The target is a type II toxin-antitoxin system HicA family toxin from Desulfosarcina.

Target sequence: MLSTKWFSPTVKPVRRCRSETLSSSNCPLRSSMSVKRRDLVRYMEQHDFYLLREGANHAIYTNGTKIIPVKRHRQFDRITANELCKQAGIKPKF

Starting nanobody, numbered sequentially rather than by an antibody scheme: QVQLVESGGGLVQAGGSLRLSCAASGYTDSISGMGWYRQAPGKERELVAGISIRNGNTYYADSVKGRFTISRDNAKNTVYLQMNSLKPEDTAVYYCAAYDRSYSRWAYWGQGTQVTVSS

Modelled complex:
């Protein structure tokens, strides 16, 4: 007998990317236009933000009225970067 | 080279006032802010007040709001810190600093000026 397999291999979650007849527009959106941290910080600096202090997990920026923590990731997805811009009161452009 | 020179420190009684000046030379277009840090003995340096070069927006630490005013003389590349209602806990070395967007940090520092507030 009769080795019955006890587990399926753990499969990395597959996004709902469909491999139908034509390319799916949803797959390209999920694939990764990312925003480099330095570009996000430079955009904030163009809008008068500067470093208030460094923390272990994030750097804190201010323009005098807003205080914005920016995580120390080397890059951010576009949605996260644009949400930071909204929190900072500047036009999302990523 | 950017150089920052502070003046105006000294000894003052509690409740008194002082005005610090910071003269900047060698200014570059990448400098976007100026500010005043202070460091008391045994404590970390803290940003007390900042001013944006382009639009004049100001930042104040909570401990000094309503007592300190940062201002800038556009014609002379000079930044001032008016310190009113001084308290003994304001005793520190005060440093002028300039923020450089090219390095994304406070890249230029003066030598510091001592402010001592006696009770």
């Amino acid at each position: 007998m009769l080795s019955t397999k006890w587990f399926s291999p753990t499969v990395k979650p597959v996004r709902r990317c469909r491999s139908e007849t034509l390319s799916s527009s949803n797959c390209p959106l999920r694939s990764s236009m990312s925003v480099k941290r330095r570009d996000l910080v430079r955009y904030m600096e163009q809008h008068d933000f500067y470093l208030l202090r460094e923390g272990a997990n994030h750097a804190i920026y201010t323009n005098g009225t807003k205080i914005i923590p920016v995580k120390r990731h080397r890059q951010f997805d576009r949605i996260t970067a644009n949400e930071l811009c909204k929190q900072a009161g500047i036009k999302p452009k990523f | 080279q950017v150089q920052l020179v502070e003046s105006g420190g000294g000894l003052v009684q509690a409740g008194g006032s002082l005005r610090l000046s910071c003269a900047a030379s060698g200014y570059t277009d990448s400098i976007s802010g100026m500010g005043w840090y202070r460091q008391a003995p045994g404590k970390e340096r803290e940003l007390v007040a900042g001013i944006s070069i382009r639009n004049g927006n100001t930042y104040y630490a909570d401990s000094v709001k309503g007592r300190f005013t940062i201002s800038r003389d556009n014609a002379k590349n000079t930044v001032y810190l008016q310190m009113n209602s001084l308290k003994p806990e304001d005793t520190a070395v005060y440093y002028c600093a300039a923020y450089d967007r090219s390095y994304s940090r406070w890249a230029y520092w003066g030598q510091g000026t001592q402010v001592t507030v006696s009770s």

All structures and binding effects described here are computed predictions, not measurements.

## Mutant 1: Tyr99 and Ser104

Tyr99→Trp and Ser104→Gly, both in the binder's CDR3, are predicted to weaken binding greatly relative to the starting design, which serves as the reference until a mutant outscores it. In the reference, both residues hydrogen-bond to target Glu45, and Tyr99 also packs against target Glu45, Tyr50 and Leu51. The mutant cannot be placed reliably on the target. Lost hydroxyl groups or the bulkier indole ring may be responsible.

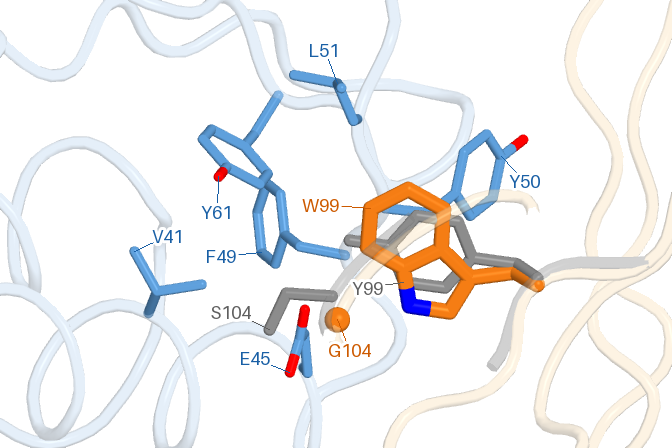
Tyr99→Trp and Ser104→Gly overlaid on the reference pose, with old side chains gray, new ones orange, and target residues including Glu45, Tyr50 and Leu51 blue. Dashes in these pictures mark polar contacts in a single prediction; the description keeps to bonds found in a majority of the models.

## Mutant 2: Ser52, Thr58 and Ser104

Combining Ser52→Ala and Thr58→Ala in CDR2 with Ser104→Arg gives a mutant that scores far below the reference. Binder Ser52 and Ser104 originally hydrogen-bond to target Asp48 and Glu45, respectively, while Thr58 only grazes target Gly64. No dependable pose emerges. Arginine complements glutamate in charge, but it may be too long for a site occupied by serine.

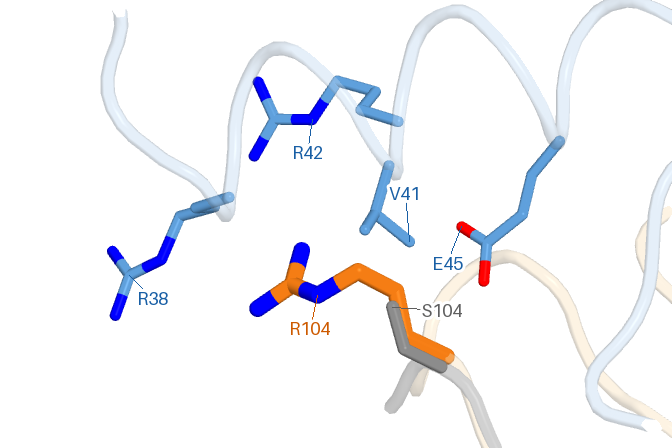
Ser104→Arg beside target Arg38, Val41, Arg42 and Glu45.

## Mutant 3: Ser52, Tyr99 and Trp106

Ser52→Gly, Tyr99→Phe and Trp106→Phe are together predicted to be very harmful. In the reference, CDR3 residue Trp106 lies against target Tyr50 and hydrogen-bonds to the backbone of target Leu51. Phenylalanine preserves aromatic character, but has neither that indole NH nor the hydroxyl that binder Tyr99 offers target Glu45. The mutant's placement is uncertain, so the cost of losing these polar groups is an inference.

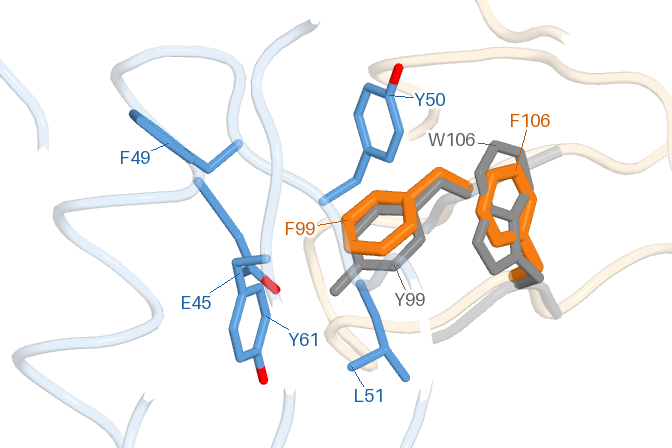
Tyr99→Phe and Trp106→Phe overlaid on the reference pose near target Glu45, Tyr50 and Leu51.

## Mutant 4: Gly50, Ser52 and Arg101

With Gly50→Ser, Ser52→Arg and Arg101→Asn, the binder scores below the reference. Gly50 in CDR2 originally brushes target Tyr50, Ser52 bonds to target Asp48, and Arg101 in CDR3 rests against target Glu45. The new contacts cannot be assigned with confidence, though enlarging two nearby CDR2 residues could crowd the target surface.

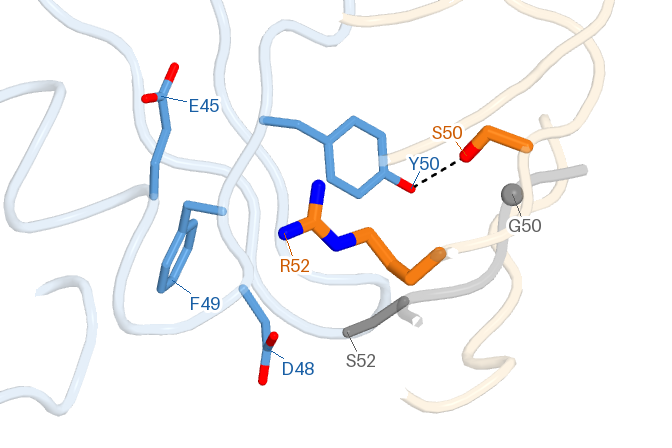
Ser52→Arg and Gly50→Ser with target Glu45, Asp48, Phe49 and Tyr50.

## Mutant 5: Gly50 and Trp106

The pair Gly50→Asn and Trp106→Phe is predicted to weaken binding. Both binder positions adjoin target Tyr50 in the reference, and the mutant has no well-defined pose. Asparagine may intrude on that ring, while phenylalanine cannot reproduce tryptophan's hydrogen bond to the target backbone.

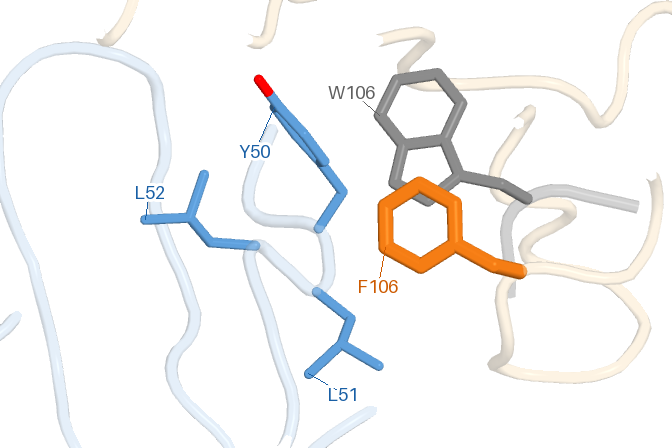
Trp106→Phe beside target Tyr50, Leu51 and Leu52.

## Mutant 6: Ile51 and Ser104

Ile51→Leu in CDR2 and Ser104→Thr together score far below the reference. Binder Ile51 originally makes only marginal contact with target Tyr50, and threonine retains the hydroxyl that Ser104 presents to target Glu45. These contacts do not explain so large a loss, and there is no trustworthy mutant pose to consult. Threonine's extra methyl group may simply lack room.

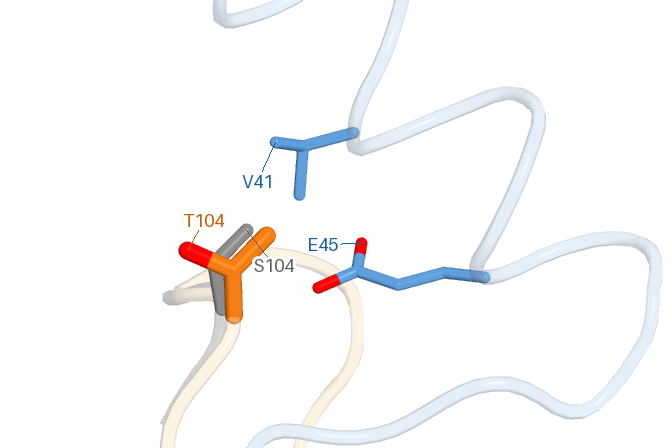
Ser104→Thr overlaid on the reference pose near target Val41 and Glu45.

## Mutant 7: Asn55, Thr58 and Tyr99

Asn55→Asp, Thr58→Ile and Tyr99→Gly are predicted to weaken binding sharply. In the reference, CDR2 residue Asn55 hydrogen-bonds to target Asp48, so aspartate would bring like charges together. Glycine at binder position 99 removes both the ring's packing and its bond to target Glu45. Either could explain why no convincing complex is found, while Thr58 has little contact to lose.

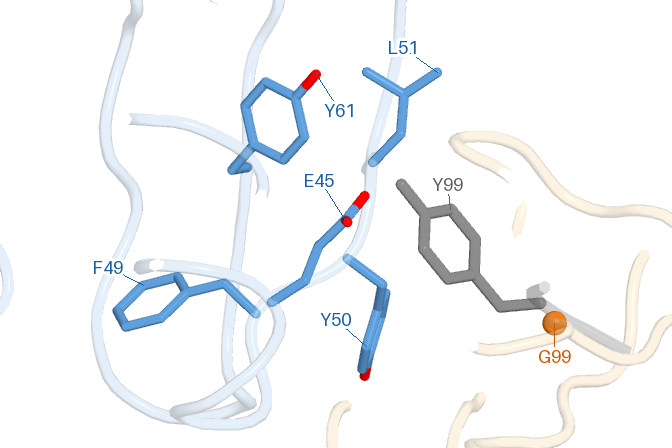
Tyr99→Gly overlaid on the reference pose near target Glu45, Tyr50 and Leu51.

## Mutant 8: Asn55 and Tyr59

The CDR2 substitutions Asn55→Gly and Tyr59→Gly are predicted to be highly harmful. Binder Tyr59 originally covers target Leu52, Thr62 and Gly64, and Asn55 bonds to target Asp48. The mutant's binding geometry is unresolved. Glycines supply neither the packing surface nor the side-chain amide, and may also loosen the loop.

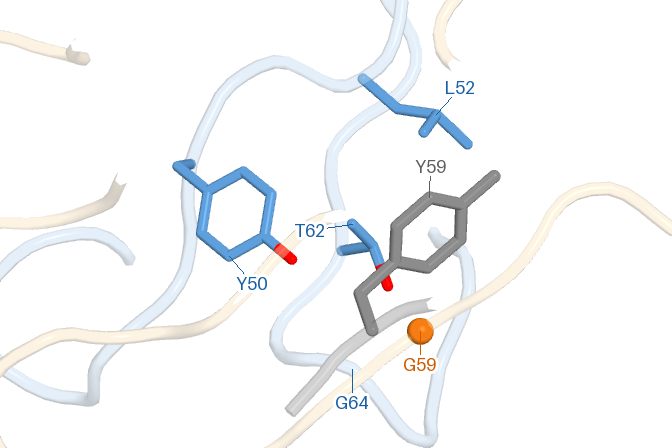
Tyr59→Gly with target Tyr50, Leu52, Thr62 and Gly64.

## Mutant 9: Asn55, Tyr59 and Tyr99

A mutant carrying Asn55→Tyr, Tyr59→Asn and Tyr99→Arg scores far below the reference. It gives up the amide facing target Asp48 and the rings that lie on target Leu52 and Tyr50, and it cannot be positioned with confidence. A short asparagine and a flexible, charged arginine are probably poor replacements for those flat surfaces.

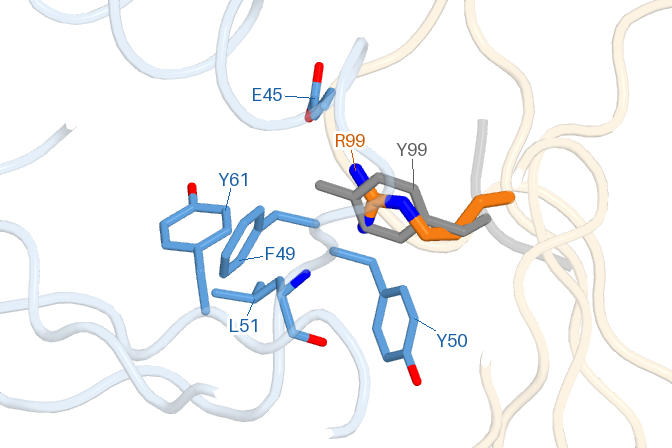
Tyr99→Arg overlaid on the reference pose near target Glu45, Tyr50 and Leu51.

## Mutant 10: Arg54, Tyr99 and Trp106

Arg54→Lys, Tyr99→Phe and Trp106→Phe are predicted to weaken binding severely. In the reference, CDR2 residue Arg54 forms a salt bridge with target Asp48 and a hydrogen bond to the backbone of target Gln46. Lysine keeps the charge, and the phenylalanines keep aromatic rings, yet no reliable pose results. This suggests that the particular hydrogen-bonding groups matter as well as side-chain class.

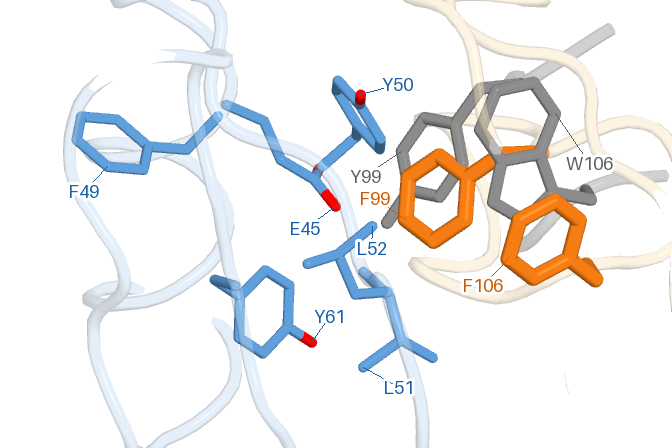
Tyr99→Phe and Trp106→Phe with target Glu45, Tyr50, Leu51 and Leu52.

## Mutant 11: Gly33, Ile53 and Ser104

Gly33→Pro in CDR1, Ile53→Val in CDR2 and Ser104→Gly in CDR3 are predicted to strengthen binding greatly. This mutant becomes the reference, and all three substitutions carry forward.

Binder Gly33 has no persistent target contact, whereas Pro33 packs against target Tyr50. Position 53 makes no steady contact before or after. Gly104 gives up serine's hydrogen bond to target Glu45, while binder Tyr99 gains one to the backbone of target Leu51. Also lost are the bond from binder Ser52 to target Asp48 and the packing of binder Tyr59 and Arg101 on target Thr62 and Glu45, respectively.

A better fit around target Tyr50 and Leu51 plausibly outweighs these losses, although no substitution can be credited alone. Ser104→Gly also occurs in mutant 1, which casts suspicion on Tyr99→Trp there.

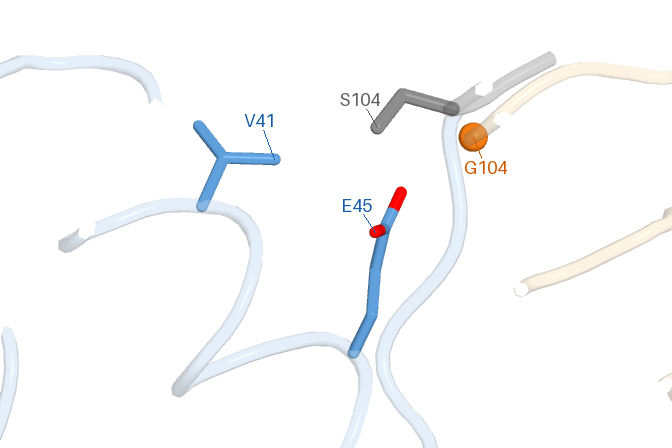
Ser104→Gly beside target Val41 and Glu45.

## Mutant 12: Arg54, Tyr59 and Tyr99

Together, Arg54→Trp, Tyr59→Arg and Tyr99→Phe score far below the new reference. They remove, in turn, the charge paired with target Asp48, the ring against target Leu52 and the hydroxyl directed at target Glu45. Any of these losses could contribute, and the modelled complex is too uncertain to show replacement contacts.

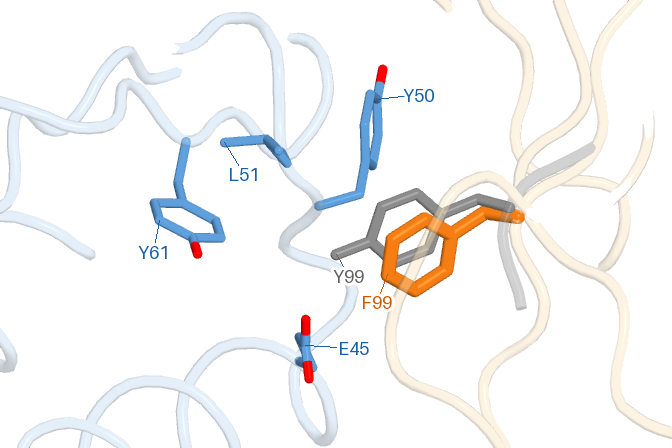
Tyr99→Phe overlaid on the reference pose near target Glu45, Tyr50, Leu51 and Tyr61.

## Mutant 13: Tyr59 and Arg101

Tyr59→Phe with Arg101→Gly is predicted to be very harmful. Binder Phe59 still packs against target Leu52, and position 101 only skims target Glu45 in either form, so the contacts do not account for the result. The missing hydroxyl, the lost positive charge or a more flexible CDR3 are all possible causes.

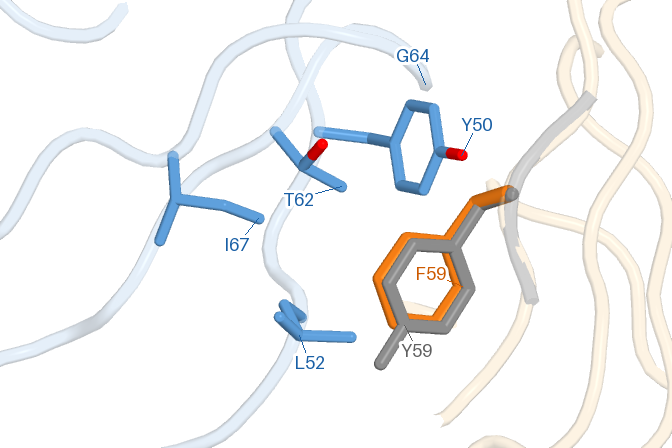
Tyr59→Phe among target Tyr50, Leu52, Thr62, Gly64 and Ile67.

## Mutant 14: Pro33, Thr58 and Gly104

Pro33→Asp, Thr58→Ser and Gly104→Arg are predicted to weaken binding substantially. In the reference, Pro33 offers a nonpolar surface to target Tyr50, while the other two residues hardly reach the target. No credible pose is obtained. Aspartate would put a negative charge against that ring and near target Asp48, and arginine may again be too large at binder position 104.

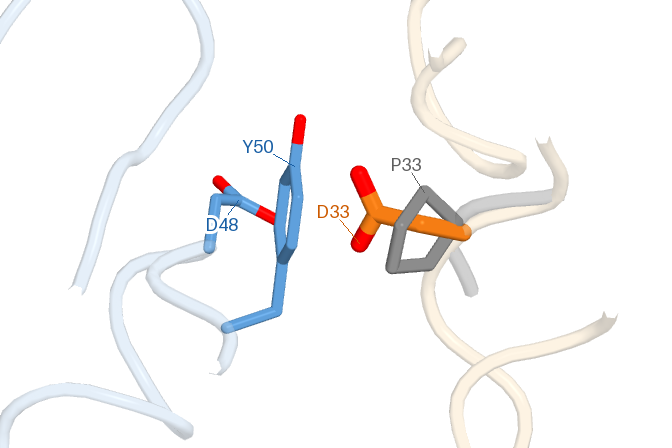
Pro33→Asp overlaid on the reference pose near target Asp48 and Tyr50.

## Mutant 15: Thr58, Tyr99 and Gly104

With Thr58→Gln, Tyr99→Phe and Gly104→Arg, the binder scores far below the reference. Thr58 and Gly104 originally make glancing contacts, whereas Tyr99 hydrogen-bonds to target Glu45 and the backbone of target Leu51. The mutant's orientation is undetermined, but the result fits a preference for a hydroxyl at binder position 99 and little bulk at 104.

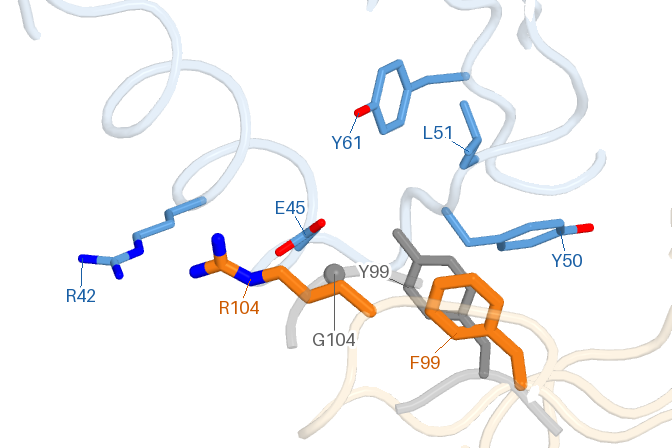
Tyr99→Phe and Gly104→Arg with target Arg42, Glu45, Tyr50 and Leu51.

## Mutant 16: Pro33 and Ser52

Pro33→Ala and Ser52→Thr are predicted to be helpful, and both carry forward into a new reference. Binder Ala33 preserves the packing against target Tyr50. Thr52 now joins it on that ring, whereas Ser52 only grazes target Asp48.

The binder also shifts on the target. Its Arg54 adds packing against target Asp48, and its Tyr59 regains target Thr62, while the hydrogen bonds from binder Asn55 to target Asp48 and from binder Tyr99 to the target Leu51 backbone disappear. Threonine's methyl group may help enclose target Tyr50, though the effects of the two substitutions cannot be separated.

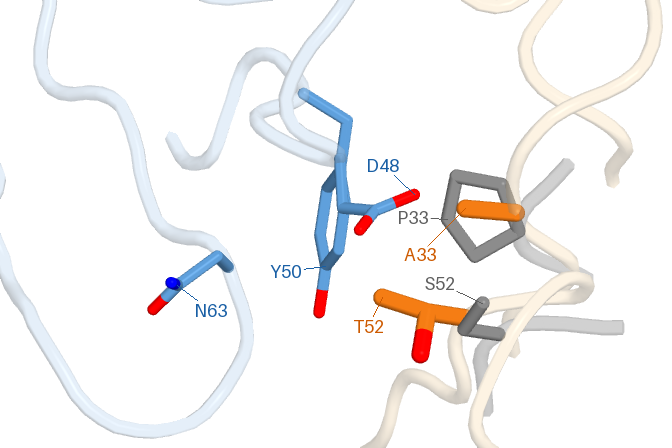
Ser52→Thr and Pro33→Ala with target Asp48, Tyr50 and Asn63.

## Mutant 17: Gly50 and Tyr59

Gly50→Asp and Tyr59→Phe are predicted to weaken binding greatly. In the reference, binder Gly50 lightly touches target Tyr50, and Tyr59 lies on target Leu52 and Thr62. The mutant yields no secure pose. Burying a carboxylate beside the target ring could be costly, but Tyr59→Phe also appears in mutant 13 and may share the blame.

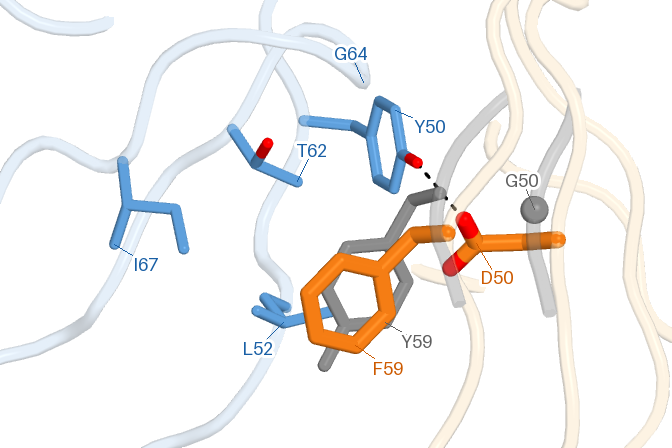
Tyr59→Phe and Gly50→Asp near target Tyr50, Leu52 and Thr62.

## Mutant 18: Gly50, Arg54 and Asn55

The combination of Gly50→Ala, Arg54→Ser and Asn55→His scores below the reference. In a shifted pose, binder Ala50 packs against target Tyr50 and His55 hydrogen-bonds to target Asp48, each replacing a marginal contact. Ser54, however, scarcely reaches target Asp48, so arginine's salt bridge and packing are gone. The new contacts apparently fail to make up for that loss.

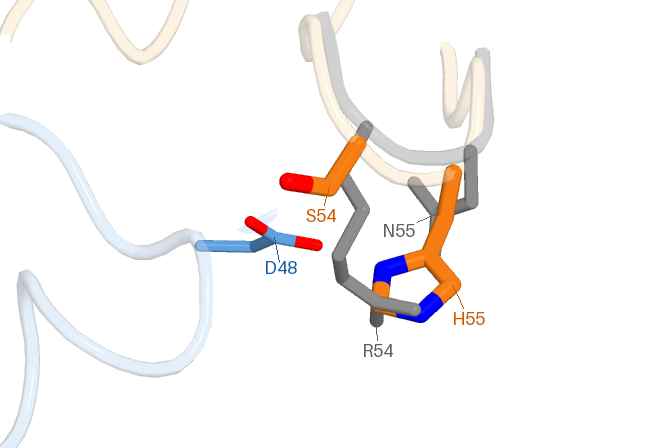
Arg54→Ser and Asn55→His beside target Asp48.

## The resulting design

The best design overall is mutant 16, which scores far above the starting nanobody and differs from it by Gly33→Ala, Ser52→Thr, Ile53→Val and Ser104→Gly.

Final sequence: QVQLVESGGGLVQAGGSLRLSCAASGYTDSISAMGWYRQAPGKERELVAGITVRNGNTYYADSVKGRFTISRDNAKNTVYLQMNSLKPEDTAVYYCAAYDRSYGRWAYWGQGTQVTVSS

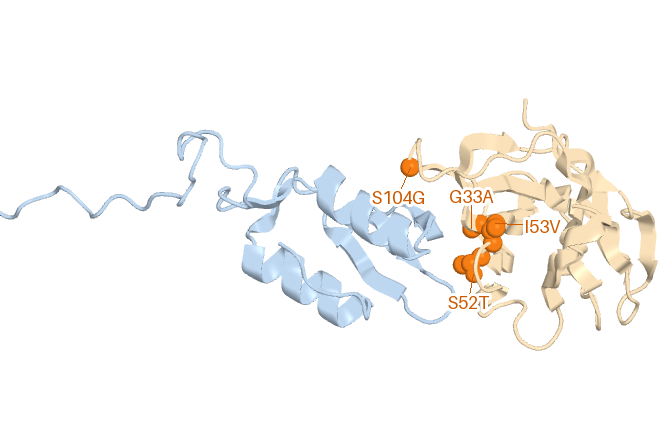
The whole final complex, with the target pale blue, the binder pale orange and side chains that differ from the start as orange spheres.

## What the target wants from a binder

The predictions favor a binder that surrounds target Tyr50 with packing surfaces and supplies polar partners for nearby target Glu45 and Asp48. In the confidently modelled final interface, binder Tyr99 and Trp106 combine both roles: their rings lie against target Tyr50, while they hydrogen-bond to target Glu45 and the target Leu51 backbone, respectively. Compact binder side chains, alanine or proline at position 33 and threonine at 52, complete the packing. Binder Arg54 provides a long, positively charged partner for target Asp48. Binder Tyr59 and framework Leu47 cover target Leu52, although Leu47 is never varied.

The predictions also favor glycine at binder positions 50 and 104, and tolerate losing the hydrogen bonds of Ser52, Asn55 and Ser104. They disfavor mutants that put acidic residues at binder positions 33, 50 or 55, add bulk at 104, or replace Arg54, Tyr59, Tyr99 or Trp106, even conservatively. Because every mutant combines substitutions, each of these single-position preferences remains an inference.